User: What surface does this minibinder cover on its target, the regulator of ribonuclease activity B domain-containing protein from Hirschia?

Target: MFNYPDDFDGEMLGHIRDDGSDMDQPMVIDFAIDAHPENIAEKVAAACKTQLATKGYQVEIIEPDPEDPEDDRWSVYCSIHMIPVYEEIVQIQQELHAIAEPLGGAADGWGTYGNAPENN

Starting binder: MKDIEDYTDEEFEELIEEFEELLEELATKKYELSRKERKNAIRYLVRIGVKIYQIGKARGIKISIEDFKKYMEYLASKKGVPPNWVFYELEKL

Backbone model:
């Protein structure tokens, strides 16, 4: 039984739980960083790879969609397989913001598809 | 996408169907899409949703932009698409 704080992160965890995920089991969580333009994304991704090297993150630069002329934003994703503990999710967002802000980026939320079986 | 006044009723319904199909694709293909493909699809989904809202409002539908944004987050969550991805992309528009 998981009761989350009444804030945006807690609300999202509640939705993930209510959609059928087992909140005691790990899931892939994608933490986003707004890191525009490309050279900022490269700096942020490099810093994340260095500073998070031993923590199991996969770091990926997300380029704008070339088929969408209104999309010009670059991003960095830091993804990790973790148990979705509220306090850890909040702390990770703070840590990523601290890495990104001096380089011109900003933490930009998180998401997950959860861990419910695909063919429920 | 074309200007909001140029949509016929049929084109408006097709836009709504495109939104629903993309949302379904995101929900069903979570392990097949790369993170890039997923982020790009969410950005496009949000732009379609805003266009639908604008056309509806021009046609007299009386929903605030704030209530519409919450409805988009709700639809995403119902399909298993993280609503906070939708929220953050909506705030960039």
């Amino acid at each position: 039984m998981f009761n989350y704080p009444d804030d945006f992160d807690g609300e999202m965890l509640g939705h993930i739980r209510d959609d059928g995920s087992d909140m005691d089991q790990p899931m892939v969580i994608d933490f986003a960083i707004d890191a525009h333009p490309e050279n900022i994304a490269e700096k942020v991704a490099a810093a994340c790879k260095t500073q998070l090297a031993t923590k199991g993150y996969q770091v990926e630069i997300i380029e704008p969609d070339p088929e969408d002329p209104e999309d010009d934003r670059w991003s960095v994703y830091c993804s990790i397989h973790m148990i979705p503990v509220y306090e850890e999710i909040v702390q990770i967002q703070q840590e990523l913001h601290a890495i990104a802000e001096p380089l011109g980026g900003a933490a930009d939320g998180w998401g997950t598809y959860g861990n419910a079986p695909e063919n429920n | 996408m074309k200007d909001i006044e140029d949509y016929t009723d049929e084109e408006f319904e097709e836009l709504i169907e495109e939104f629903e199909e993309l949302l379904e694709e995101l929900a069903t293909k979570k392990y097949e899409l790369s993170r890039k493909e997923r982020k790009n699809a969410i950005r496009y989904l949000v732009r379609i949703g805003v266009k639908i809202y604008q056309i509806g409002k021009a046609r007299g539908i009386k929903i605030s932009i704030e209530d519409f944004k919450k409805y988009m987050e709700y639809l995403a969550s119902k399909k298993g698409v993280p609503p906070n991805w939708v929220f953050y992309e909506l705030e960039k528009l």

Reply: It covers a sheet carrying the target's Asp30, Tyr77 and Trp110, a helix bearing Phe8 and Met12, and an acidic loop from Glu63 to Asp71. The binder's second helix presents basic side chains to the acids, while its fourth lies against the target's sheet and helix. All structures and outcomes here are computed, with no measurements behind them.

User: How does Lys30Arg with Trp85Val look for binding?

Reply: Poor; predicted binding deteriorates. Binder Lys30 originally rests on target Tyr113, and Trp85 on target Asp30 and Gly111. The variant cannot be placed reliably. Losing the large ring may matter, but neither substitution is tested alone.

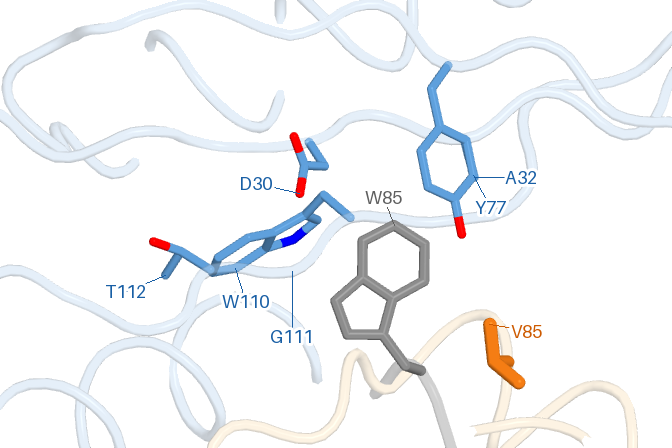
Trp85Val overlaid on the earlier pose, with the old side chain gray, the new one orange, and target residues including Asp30 and Gly111 blue. Throughout, dashed lines are the polar contacts of just the one model drawn; the discussion ignores those that don't recur across predictions.

User: Is the interaction likely to be reinforced by Lys39Gln and Asn40Asp?

Reply: No, it is predicted to be undermined. Binder Lys39 starts against target Ile62, Ser75 and Tyr77, and Asn40 against target Asp65. No dependable pose emerges, but removing a positive charge and adding a negative one plausibly suits this acidic surface badly.

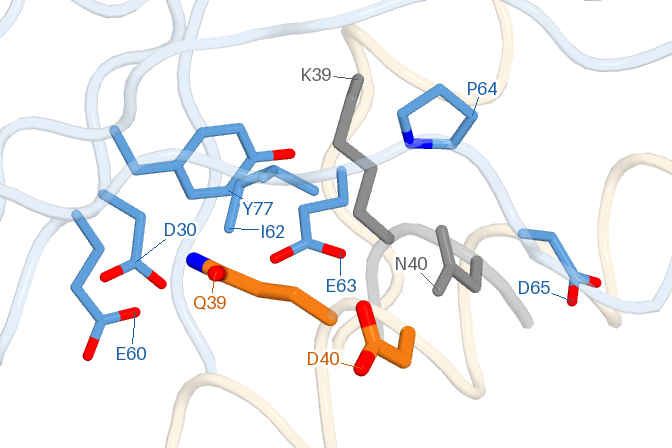
Lys39Gln and Asn40Asp with target Asp30, Ile62, Asp65 and Tyr77.

User: Does the variant with Ser77Gln and Gly80Met lose affinity?

Reply: Yes, predicted affinity is lost. The original residues only graze target Asp19 and Tyr113, respectively, and the new placement is uncertain, so the contacts do not explain the result.

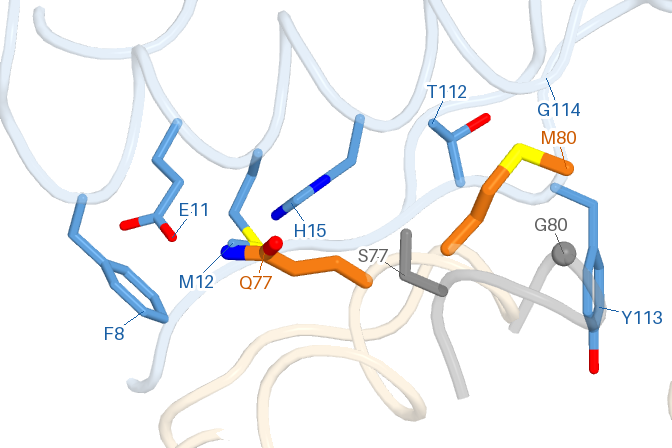
Ser77Gln and Gly80Met overlaid on the earlier pose, with target Met12, His15 and Tyr113.

User: How do Lys30Trp and Arg47Tyr look?

Reply: Unfavorable; modelled binding weakens, and the starting sequence remains the working design. Binder Lys30 touches target Tyr113, while Arg47 forms salt bridges with target Asp68 and Glu70. Neutral tyrosine cannot replace those bridges, a possible cause, though the variant has no trustworthy pose.

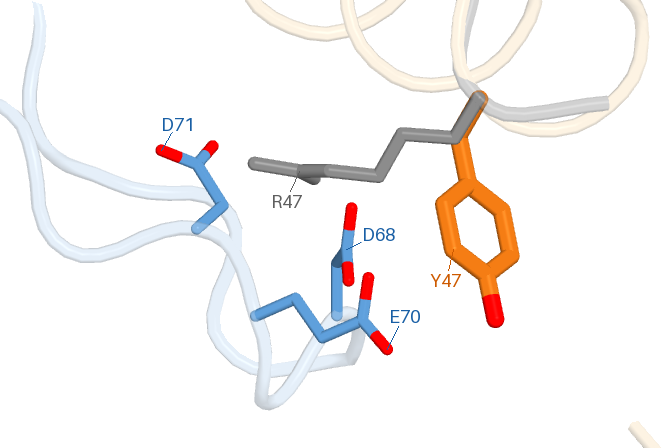
Arg47Tyr overlaid on the earlier pose, with target Asp68, Glu70 and Asp71.

User: Are Tyr31Lys, Asn40Gln, Glu73Ile and Tyr88Asn likely to reinforce the interaction?

Reply: Yes, greatly, according to the prediction, and all four enter the working design. Binder Tyr88 lies on target Phe8, Asp108 and Gly109; its replacement touches Phe8 and Met12 and hydrogen-bonds to the Trp110 backbone. The binder's longer Gln40 keeps target Asp65, reaches Ile62 and hydrogen-bonds to the Glu63 backbone. Binder Ile73 adds a contact with target His15, while position 31 still only brushes target Glu118. Binder Lys39 also gains a salt bridge to target Asp30. Amides suit exposed backbone, but the credit cannot be divided within this step.

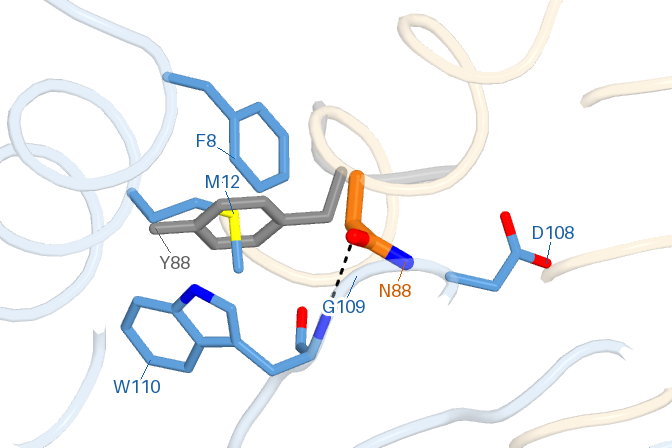
Tyr88Asn with target Phe8, Met12 and Trp110, the old binder overlaid on the new pose.

User: Does adding Phe87Leu and Lys92Arg cost affinity?

Reply: Yes, a large loss is predicted. Binder Phe87 covers target Phe8, Glu11, Met12 and His15, whereas leucine here reaches only Phe8. Binder Arg92 keeps lysine's salt bridge to target Asp108 and adds one to Asp34, but loses the backbone hydrogen bond and approaches target Arg73. That repulsion may contribute, though neither change is isolated.

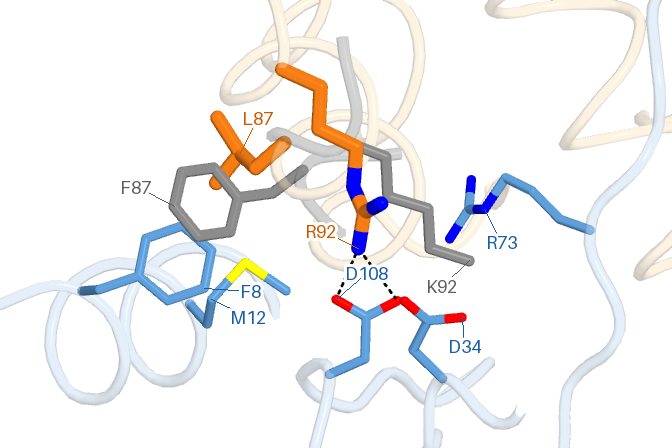
Phe87Leu and Lys92Arg with target Phe8, Asp34, Arg73 and Asp108, the old binder overlaid on the new pose.

User: How does Lys39Tyr look for binding?

Reply: Very poor; computed binding deteriorates sharply. Tyrosine still lies against target Tyr77 and adds Ile62, but the salt bridge to Asp30 disappears, as does binder Asn88's bond to target Trp110. Extra packing seems a poor exchange for charge at this spot on the second helix.

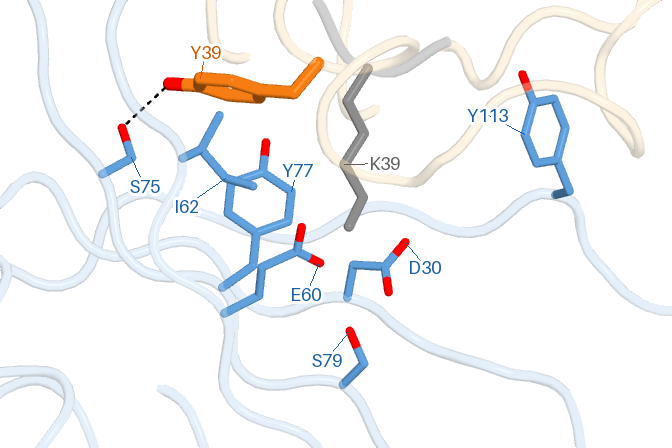
Lys39Tyr with target Asp30, Ile62 and Tyr77.

User: Is Tyr44His likely to reinforce the interaction?

Reply: Yes, reinforcement is predicted, and His44 joins the working design. Both rings rest against Asp68 in the target's acidic loop, and binder Lys36 gains packing with target Glu63. The smaller ring may fit more comfortably, but the contacts offer little explanation.

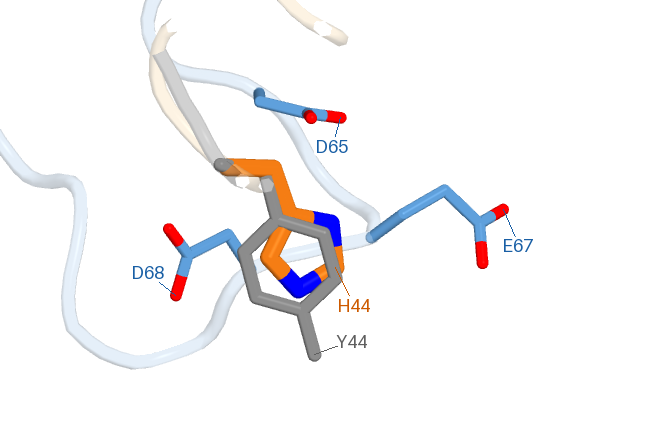
Tyr44His with target Asp65, Glu67 and Asp68.

User: Does the Asn88Ile variant lose affinity?

Reply: Yes, predicted affinity drops steeply. Isoleucine touches only target Gly109, giving up Phe8, Met12 and the hydrogen bond to the Trp110 backbone. A hydrocarbon side chain cannot make that bond, which suggests this fourth-helix position needs its polar amide.

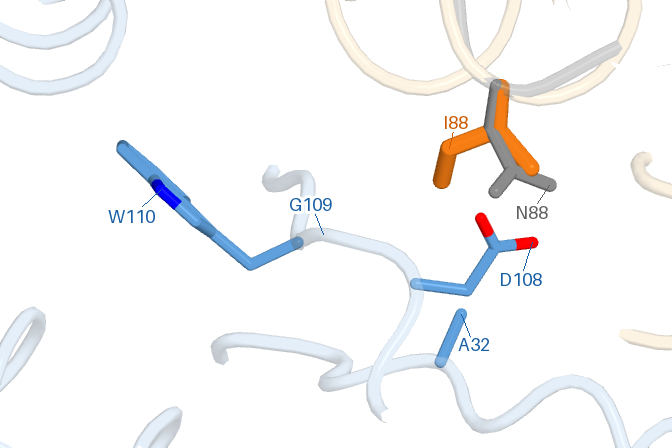
Asn88Ile with target Gly109 and Trp110, the old binder overlaid on the new pose.

User: What is the outlook for Asn84His?

Reply: Poor; modelled binding is much weaker. Histidine retains asparagine's contacts with target Met12, Ile16 and Thr112, including the backbone hydrogen bond, so nothing local explains it. Elsewhere, binder Lys39 loses its bridge to target Asp30 while binder Arg38 gains one, hinting that the bulkier ring disturbs the wider fit.

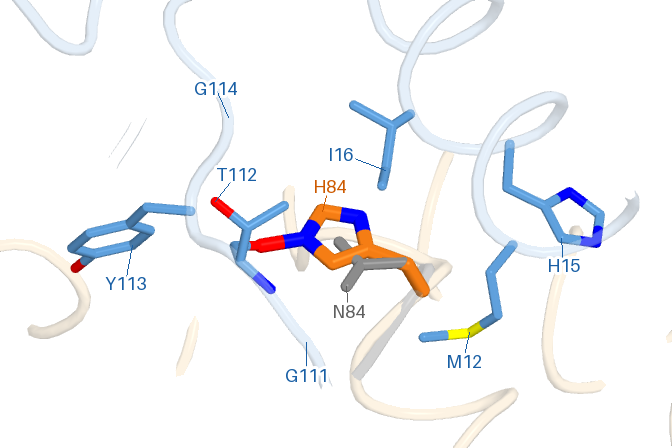
Asn84His with target Met12, Ile16 and Thr112.

User: Would Lys31Asp, Arg47Tyr, Lys51Glu and Phe87Trp reinforce the interaction?

Reply: No, they are expected to undermine it severely. Binder Arg47 and Lys51 give up salt bridges to target Asp68 and Glu70, although the new tyrosine hydrogen-bonds to Glu70. Binder Trp87 keeps only Phe8 on the target helix, position 31 has no steady partner either way, and the pose shifts. Making the binder so much more negative probably hurts beside an acidic target.

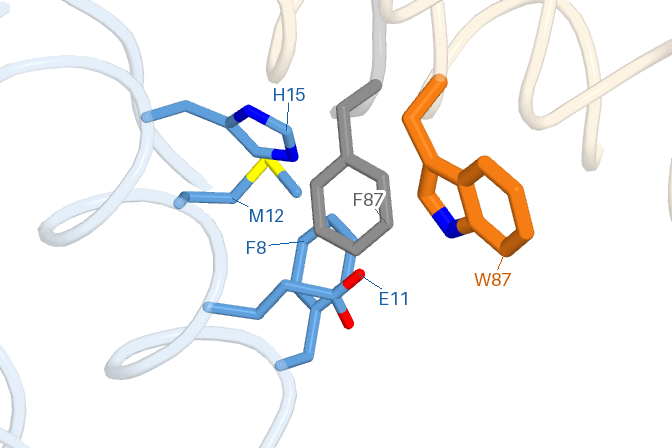
Phe87Trp with target Phe8, Glu11, Met12 and His15.

User: Is affinity lost with Lys36Ser?

Reply: Yes, the computed loss is large. Lysine reaches from the second helix to target Ile62 and forms a salt bridge with Glu63; short, neutral serine keeps only Ile62. Both reach and charge appear useful here.

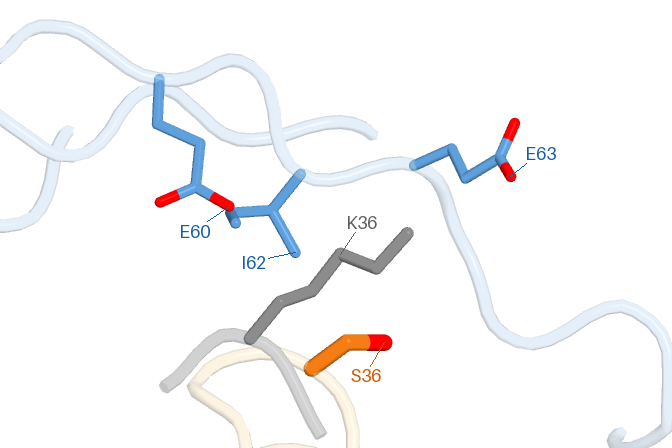
Lys36Ser with target Glu60, Ile62 and Glu63.

User: How do Lys39Gln, Arg43Glu, Lys51Glu and Pro82Leu look together?

Reply: Very poor; predicted binding falls a long way. In the working design, the three basic residues pair with target Asp30, Asp71 and Glu70, respectively, and the loop proline sits against target Tyr113. The variant finds no convincing pose, plausibly because one attraction is removed and two become repulsions.

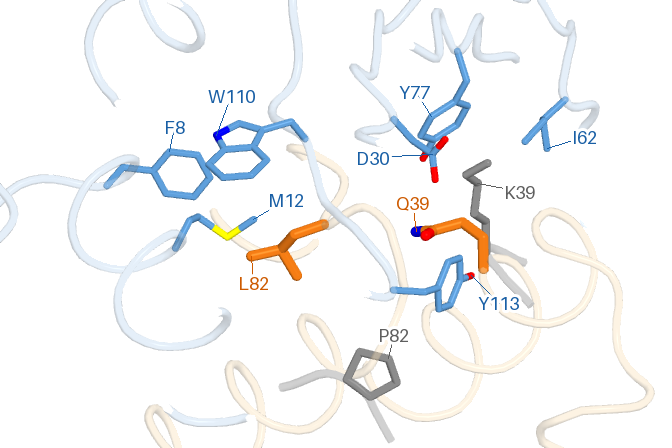
Lys39Gln and Pro82Leu overlaid on the earlier pose, with target Asp30, Tyr77 and Tyr113.

User: Is the interaction likely to be reinforced by Arg43Lys and Phe87Leu?

Reply: Yes, it is predicted to strengthen, and both pass into the working design. Binder Lys43 preserves the salt bridge to target Asp71. Leu87 keeps target Glu11 and Met12 while releasing Phe8 and His15. Binder Pro83 picks up that histidine, and binder Arg35 and Lys39 gain backbone hydrogen bonds with target Tyr113, so the benefit may come from resettling. Since Phe87Leu fares badly alongside Lys92Arg, either that partner is the liability or leucine's effect depends on context.

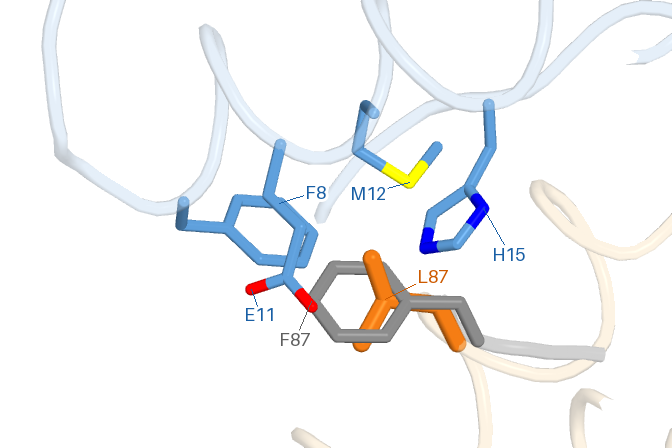
Phe87Leu with target Phe8, Glu11, Met12 and His15.

User: Does the variant with Lys36Asn, Arg38Trp, Pro83Arg and Trp85Val lose affinity?

Reply: Yes, predicted affinity falls heavily. Binder Trp85 spans target Asp30, Tyr77 and Trp110 through Tyr113, whereas valine holds no steady contact. Binder position 36 lets go of target Ile62 and Glu63, position 38 leaves target Tyr113, and position 83 moves from target His15 and Asp19 to Phe8. With the whole pose shifting, no single substitution can be blamed.

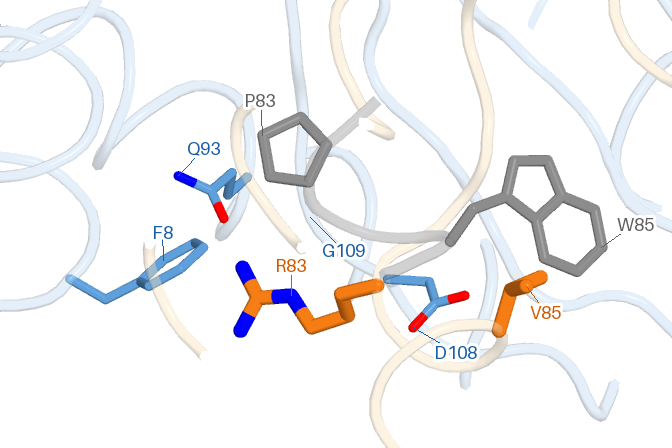
Trp85Val and Pro83Arg with target Phe8, Asp108 and Gly109, the old binder overlaid on the new pose.

User: How does pairing Lys39Tyr with Asn84His look?

Reply: Poor; modelled binding deteriorates greatly, as with each alone. Binder Tyr39 keeps target Tyr77 but loses the Asp30 bridge and the Tyr113 hydrogen bond. Binder His84 adds target Gly111 to asparagine's contacts, apparently without compensating.

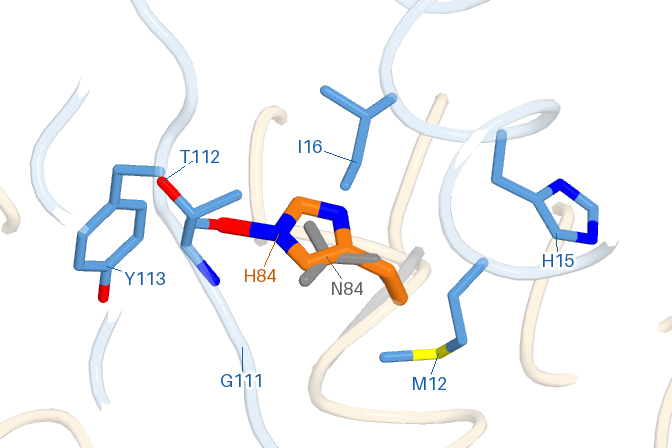
Asn84His with target Met12, Ile16, Gly111 and Thr112.

User: Are Arg38Tyr, Pro82Tyr, Asn88Phe and Lys92Tyr likely to reinforce the interaction?

Reply: No, it is predicted to be badly undermined. Binder Phe88 lies on target Ala32, Gly109 and Trp110 without asparagine's backbone bond, and Tyr92 hydrogen-bonds to target Asp108 without lysine's salt bridge. Binder position 38 now only skims target Tyr113, while Tyr82 keeps that ring and bonds to target Glu118. The added aromatics seem unable to repay the lost polar contacts.

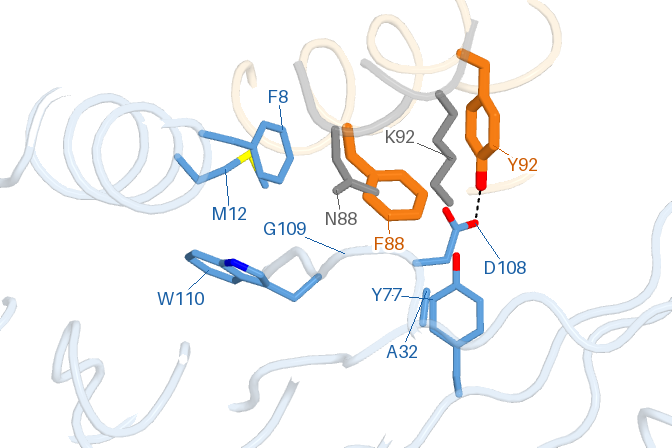
Asn88Phe and Lys92Tyr with target Ala32, Asp108, Gly109 and Trp110.

User: Which design comes out best overall?

Reply: The one carrying Tyr31Lys, Asn40Gln, Arg43Lys, Tyr44His, Glu73Ile, Phe87Leu and Tyr88Asn. Its predicted binding is far better than at the start, and its interface is modelled with confidence.

Final binder: MKDIEDYTDEEFEELIEEFEELLEELATKKKELSRKERKQAIKHLVRIGVKIYQIGKARGIKISIEDFKKYMIYLASKKGVPPNWVLNELEKL

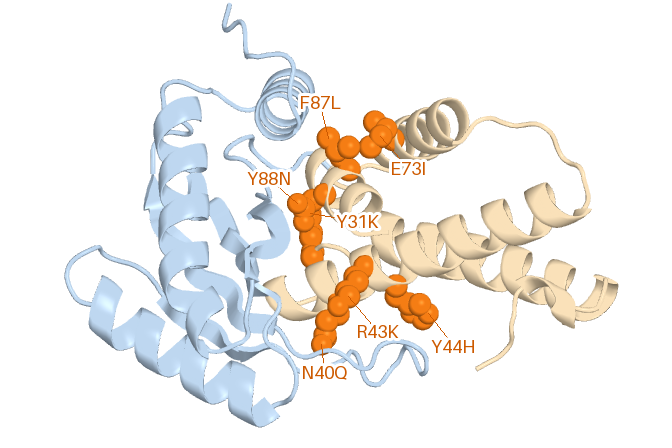
The final complex, with the target pale blue, the binder pale orange and side chains that differ from the start as orange spheres.

User: What does this target want from a binder?

Reply: The predictions favor long, positive side chains along the binder's second helix: Arg35 and Lys39 for target Asp30, Lys36 for target Glu63, and Lys43, Arg47 and Lys51 for target Asp68, Glu70 and Asp71. Single substitutions support Lys36 and Lys39 most directly, and favor histidine over tyrosine at 44. Binder Gln40 adds an amide that reaches the target loop's backbone.

On the fourth helix, they favor small amides at 84 and 88, bonded to the backbone of target Thr112 and Trp110. A broad ring at 85, leucine at 87 against the target helix and lysine at 92 beside target Asp108 complete that face, though their evidence comes from combined changes.

They disfavor neutralizing or reversing the positive charges facing the target's acids, replacing either asparagine with a bulkier or purely hydrophobic side chain, and probably shrinking binder Trp85.